Editing a minibinder against a Streptomyces DUF3515 protein

The starting design is an 89-residue minibinder that lays its fourth strand alongside a strand of its target, a DUF3515 domain-containing protein from Streptomyces. All structures and outcomes here are computed, so they are plausible predictions that no measurement has confirmed.

Target sequence: MKSSTHRLGRTSAAAALLLSAAVACSPTDGSQAVAVPSPPADIAGYCRALHKELPAKVLEDVARRDTSPESPYTAAWGDPAIVLRCGIDRPAEVADPSLHGAEVNGVGWVVDDRDEDGLRFYSRYREAYVELLVPASYHADAGILVDFAKPVDKSIPKTLDD

Starting binder sequence: MDLEDFRLEFYEEEDGSITGVLSDDDGLELIIELSPDGNYVAFPRGNFPFTEEEKELMKRYIREELSELPEEYVREREVLERMLRFLER

Modelled complex:
């Protein structure tokens, strides 16, 4: 009888382990580190407008996440992160004749698919340059730009300058 | 080049998307993919940016195709109209 009573006392101590297990179930997705652009005031205004229009999800089910530092010029989705930056300096890619373009719902882009690690998109013929980086694991193509077309078109005026 | 060098092809995909391909024998190509919900993607290929002469020839070819397209080809008509809008920029 003594050994059975001591084992029941040990089972009471297992309650503390249940409390520990609950704490260990914290979400693993933290904020995404993103280098924040420093646009001039008018471009910053367009980028703040774009930020308000950005979707909660892209590719149907890839959810928005926080960026670090927090900024109206950056956004991220998923893990690995799809990363948007608005108000970057003119990217060399927009002048690269070896890269091809795409237009999606009236918004023009340069497509850089040369890197195995993912796709890079840069907006064209708009008052602010928007960069979108899409990791290869999503197996995306220019169709992802459907999710950004209305936000960009609404927020950033067209220009003939490139 | 002239209008006789152009070829227009349409493809329908399982998801209901329609793709239109305008091309010539010299590597000029414009692709429009139209989704069933009205989203589109345009891919200019070959000698891009297109010259003004190339754009005018493509637009003229597309307008002739539109004038001959039966009314029941609504999706094909929309693809051709988007090609025109793209080329008018």

Binder Tyr40 and Ala42 pair backbone to backbone with target Asn105 and Glu103, respectively. Along the same binder strand, Asn39, Val41, Phe43 and Pro44 rest against the target, while Phe86 and Arg89, near the binder's C-terminus, reach target Glu103. Each trial is compared with the working design, the best so far, which begins as this sequence.

Trial 1. What happens on changing binder alanine 42 to lysine, at the point where the strand pairs with target Glu103?

Result: The variant is a far poorer predicted binder, and the edit is dropped. It cannot be placed on the target with confidence, so its contacts are unknown. A long, charged side chain may be hard to accommodate where the strands meet.

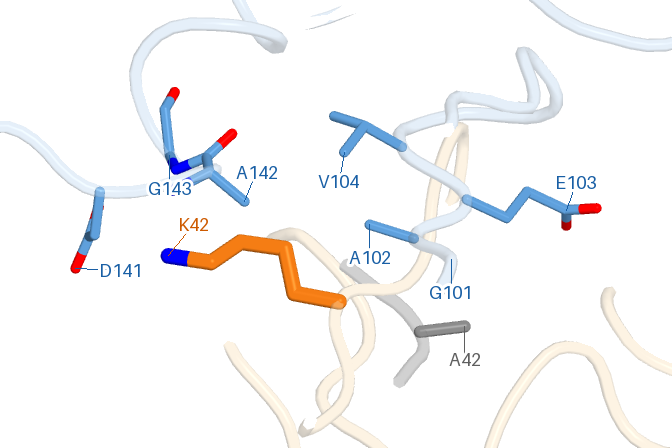
Alanine 42 to lysine, overlaid on the earlier pose, with the old side chain gray, the new one orange and target residues, including Gly101 to Val104, blue. Here and below, any dashes link polar atoms that lie close in one sampled model; the text follows the consensus of the predictions, so the two can differ.

Trial 2. Binder Arg45, in the loop after the pairing strand, only grazes target His100. What follows from changing arginine 45 to serine?

Result: The edit is predicted to strengthen binding and joins the working design. Ser45 makes no lasting target contact, but the binder shifts position. Removing a bulky side chain probably lets it settle more favorably.

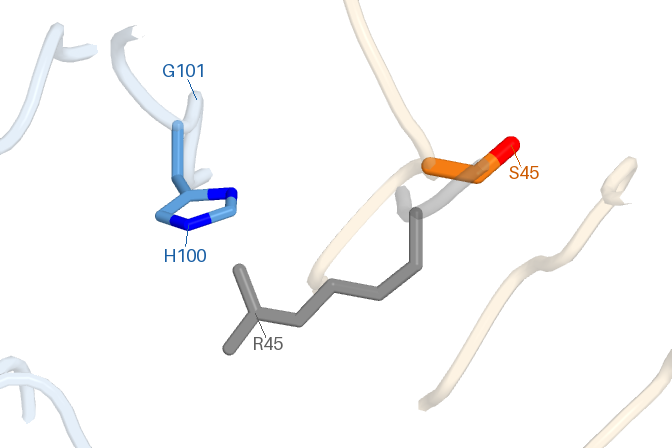
Arginine 45 to serine, near target His100 and Gly101.

Trial 3. With Ser45 in place, binder Ala42 still pairs with target Glu103. How does alanine 42 to lysine fare in this setting?

Result: Predicted binding is again much weaker, so alanine stays. The binder moves, and Lys42 merely brushes target Gly101 and Ala102. Binder Asn39 loses target Asn105, while binder Tyr40 trades its hydrogen bond to target Glu103 for one to Asp141. Lysine appears to disrupt the strand pairing.

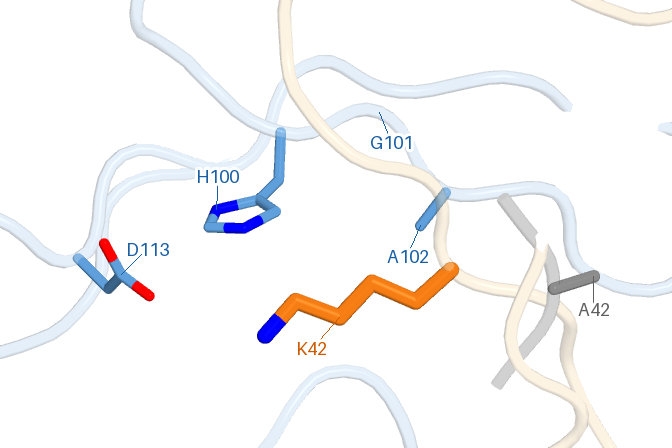
Alanine 42 to lysine, with the old binder overlaid on the new pose, near target His100, Gly101 and Ala102.

Trial 4. Binder Glu12, on the first strand, has no stable contact with the target. What does changing glutamate 12 to aspartate do?

Result: Predicted binding is about the same, and the edit is not kept. Asp12 also stays clear of the target, so shortening this acidic side chain presumably matters little.

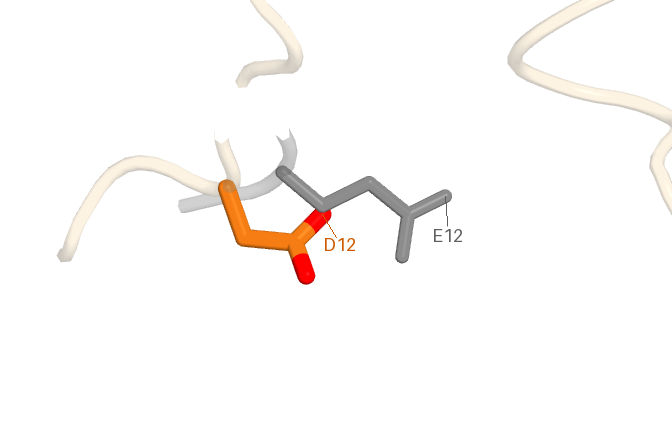
Glutamate 12 to aspartate, with no target residue near enough to draw.

Trial 5. Binder Arg89 forms a salt bridge with target Glu103 and lies near the positive charge of target Lys158. What is the effect of arginine 89 to glutamine?

Result: This is a better predicted binder, and Gln89 is carried forward. Its neutral amide hydrogen-bonds to Glu103. The likely benefit is that it keeps a polar link while removing the repulsion from Lys158.

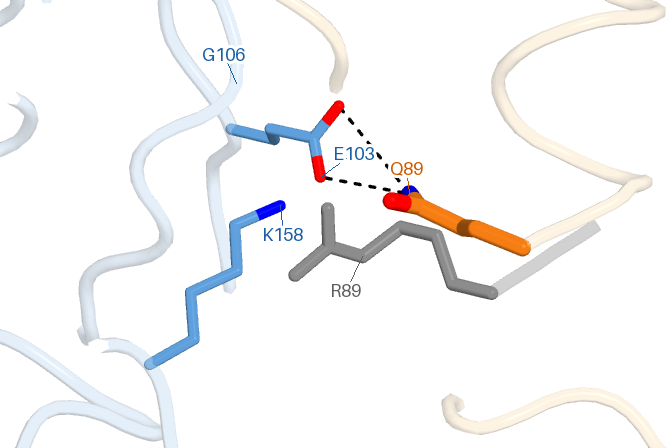
Arginine 89 to glutamine, with target Glu103, Gly106 and Lys158.

Trial 6. Beyond its backbone pairing, binder Tyr40 lies against target Glu103 and Asn105 and hydrogen-bonds to Glu103 and the Gly106 backbone. What comes of changing tyrosine 40 to isoleucine?

Result: Predicted binding hardly changes, and tyrosine remains. Ile40 keeps only the bonds from its backbone to Asn105, suggesting that the ring and hydroxyl are dispensable as long as the pairing holds.

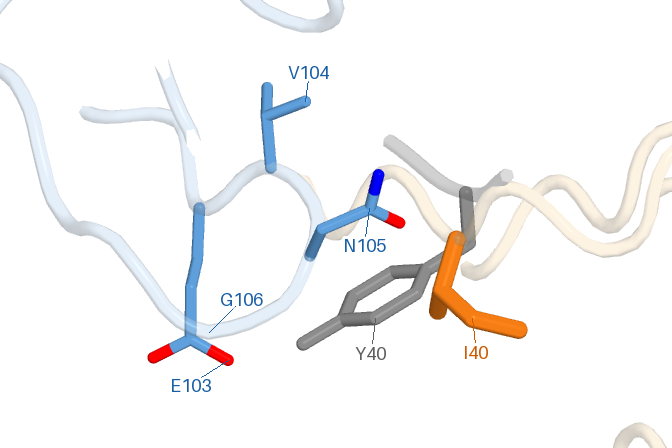
Tyrosine 40 to isoleucine, beside target Glu103 to Gly106.

Trial 7. Binder Ala42 pairs with target Glu103, and binder Pro44 now makes only glancing contact with target Gly101. What happens when alanine 42 to valine is combined with proline 44 to threonine?

Result: Together the edits are predicted to strengthen binding, and both enter the working design. Val42 keeps the pairing and also nestles against Glu103. Thr44 hydrogen-bonds to target His100 and Gly101. Farther along, binder Asn47 gains bonds to the backbones of target Val94 and Leu99, and binder Phe43 leaves target Ala102 and Ala142 for His100.

Unlike proline, threonine has a backbone NH to donate, and both new residues are beta-branched, a shape that favors strands. The pair probably extends the strand pairing, though neither edit can be credited alone.

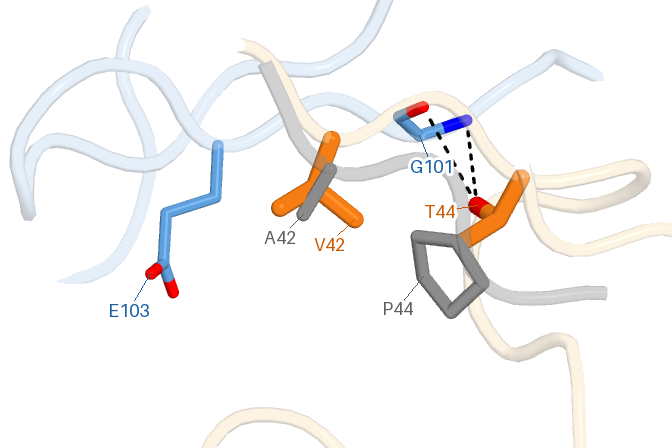
Alanine 42 to valine and proline 44 to threonine, with target Gly101 and Glu103.

Trial 8. The backbone of binder Ser45 now hydrogen-bonds to target His100. How does the design respond to serine 45 to arginine?

Result: The edit is predicted to weaken binding greatly, and serine is retained. Arg45 leans on His100 and the pose changes. Binder Phe48 gains contacts with target Pro97 and Gly101, but binder Asn47 loses target Val94, Asp96 and Pro97. Arginine's bulk seems to push the loop out of place.

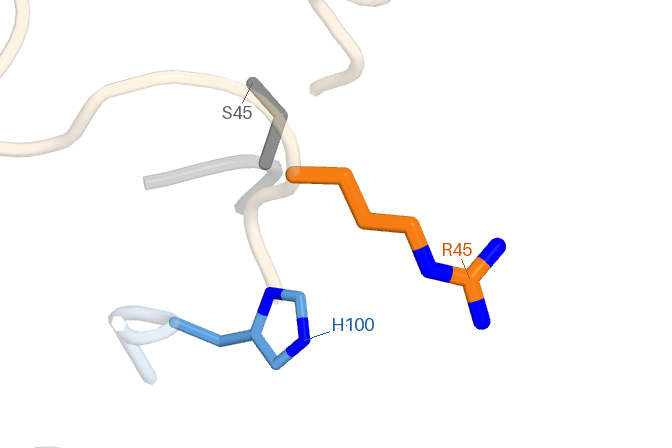
Serine 45 to arginine, beside target His100.

Trial 9. In that loop, binder Asn47 hydrogen-bonds to target Arg124 and the backbones of Val94, Asp96 and Leu99, and sits against Pro97 and Val110. What does asparagine 47 to arginine do?

Result: It gives a much poorer predicted binder and is discarded. Arg47 finds no steady partner, the binder shifts, and its Phe48 slips off target Ala95 and Pro97. Asparagine's short amide, able to donate and accept hydrogen bonds, likely fits where a long cation cannot, especially beside the positive Arg124.

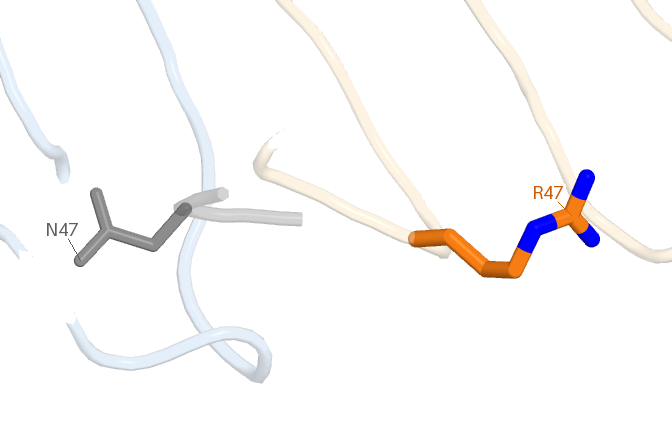
Asparagine 47 to arginine, with the old binder overlaid on the new pose and no target residue near enough to draw.

Trial 10. Binder Tyr40 still pairs with target Asn105 and contacts Glu103 and Gly106. What is the outcome of tyrosine 40 to threonine?

Result: Predicted binding falls sharply, so Tyr40 stays. Thr40 touches target Val146, and binder Val41 takes over the pairing with Asn105, a sign that the strand has slipped. Isoleucine is also beta-branched and is tolerated, so threonine's smaller size or greater polarity is the likelier cause.

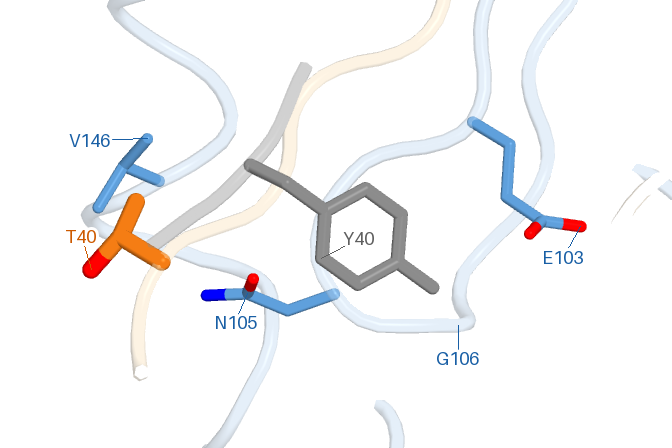
Tyrosine 40 to threonine, with target Glu103, Asn105, Gly106 and Val146.

Trial 11. Binder loop residue Phe48 rests on target Ala95, Pro97 and Arg124. What follows from phenylalanine 48 to tyrosine?

Result: The two designs are about level in predicted binding, and Phe48 remains. Tyr48 keeps the packing and adds hydrogen bonds to target Arg124 and the Val94 backbone. These may only repay the cost of taking the hydroxyl out of water.

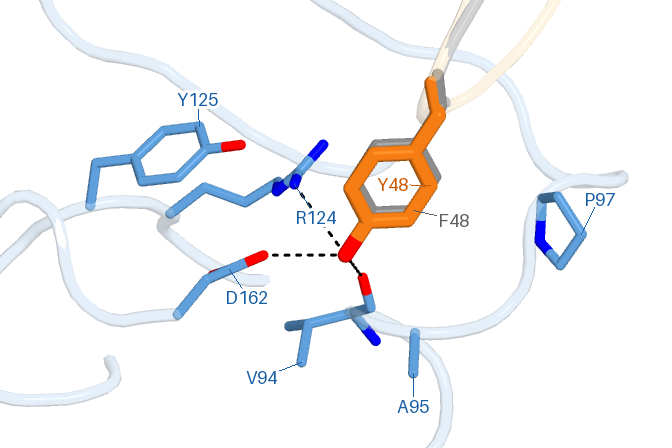
Phenylalanine 48 to tyrosine, with target residues including Val94, Ala95, Pro97 and Arg124.

Trial 12. Starting from the same ring contacts with target Ala95, Pro97 and Arg124, how does binder phenylalanine 48 to glutamate fare?

Result: Predicted binding is essentially unchanged, and the edit is set aside. Glu48 gives up the packing and forms a salt bridge with Arg124, apparently an even exchange.

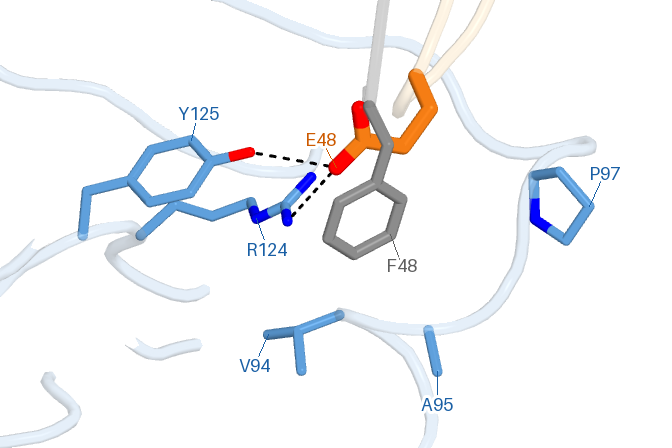
Phenylalanine 48 to glutamate, with target residues including Ala95, Pro97 and Arg124.

Trial 13. On the pairing strand, binder Phe43 lies against target His100 and Val111. What happens with phenylalanine 43 to methionine?

Result: The variant is a comparable predicted binder, and the working design keeps Phe43. Met43 touches target Ala102, Val111 and Ala142, and binder Gly46 gains a backbone bond to target Gly101. Either hydrophobic side chain seems able to cover this patch.

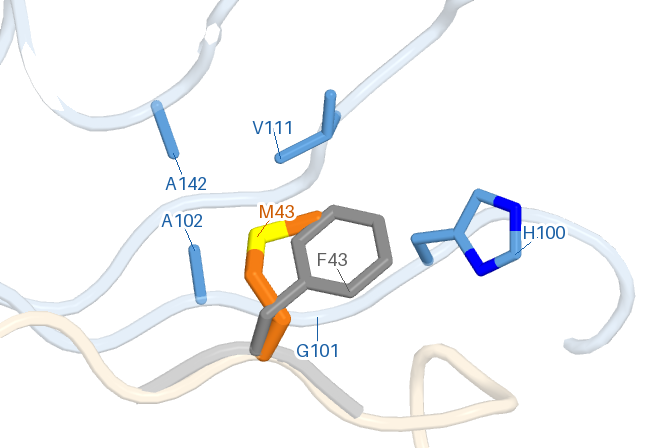
Phenylalanine 43 to methionine, with target residues including His100, Ala102, Val111 and Ala142.

Trial 14. Binder Glu12 has no regular target partner, while the backbone of binder Ser45 bonds to target His100. What do glutamate 12 to aspartate and serine 45 to arginine do together?

Result: They are predicted to weaken binding, and neither is adopted. Arg45 again presses on His100, the binder moves, and its Asn47 loses target Val94, Asp96 and Pro97. Asp12 just skims target Thr5 and His6. The single edits point to arginine as the cause, though the contacts do not clearly explain why the loss is smaller than in trial 8.

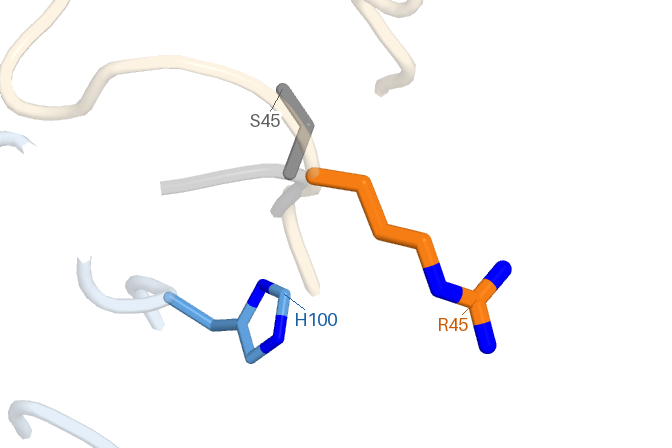
Serine 45 to arginine, with the old binder overlaid on the new pose, beside target His100.

Trial 15. Binder Phe86, on the second helix, sits against target Glu103. What is the effect of phenylalanine 86 to tyrosine?

Result: Predicted binding stays much as it was, and Phe86 is kept. Tyr86 also rests on Glu103, and binder Gly46 gains a backbone bond to target Gly101. The added hydroxyl appears to contribute little.

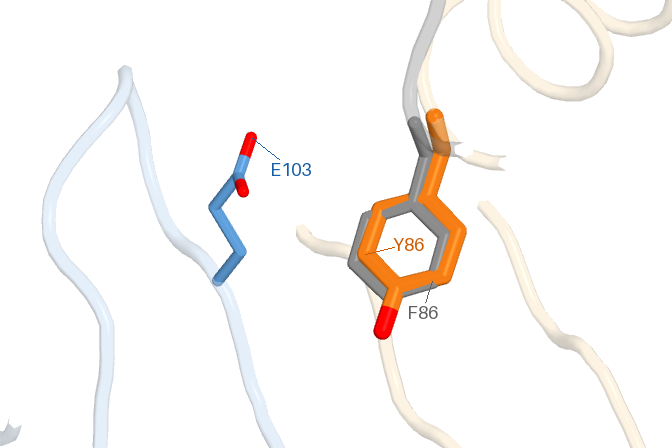
Phenylalanine 86 to tyrosine, beside target Glu103.

The best design overall is the one from trial 7, carrying alanine 42 to valine, proline 44 to threonine, arginine 45 to serine and arginine 89 to glutamine. It is a far better predicted binder than the start, with a confidently modelled interface.

Final binder sequence: MDLEDFRLEFYEEEDGSITGVLSDDDGLELIIELSPDGNYVVFTSGNFPFTEEEKELMKRYIREELSELPEEYVREREVLERMLRFLEQ

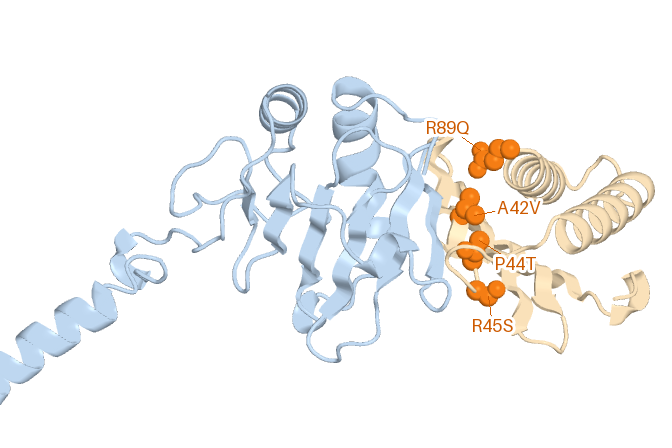
The final complex, with the target pale blue, the binder pale orange and side chains that differ from the start as orange spheres.

For this target, the predictions favor a binder strand, positions 39 to 44, running along target His100 to Asn105. Binder position 40 takes a sizeable, largely nonpolar side chain such as tyrosine or isoleucine, Val41 supplies hydrophobic packing, and position 43 accepts phenylalanine or methionine. Val42 and Thr44 are favored as a pair. In the following loop, a small serine at 45 and asparagine at 47 suit the target's Val94 to His100 stretch, while position 48 can meet target Arg124 with either a ring or a carboxylate. Beside target Glu103, either aromatic tried at binder position 86 serves, and neutral glutamine is preferred to arginine at 89.

The predictions argue against threonine at binder position 40, lysine at 42 and arginine at 45 or 47, all of which appear to unseat the strand or its adjoining loop.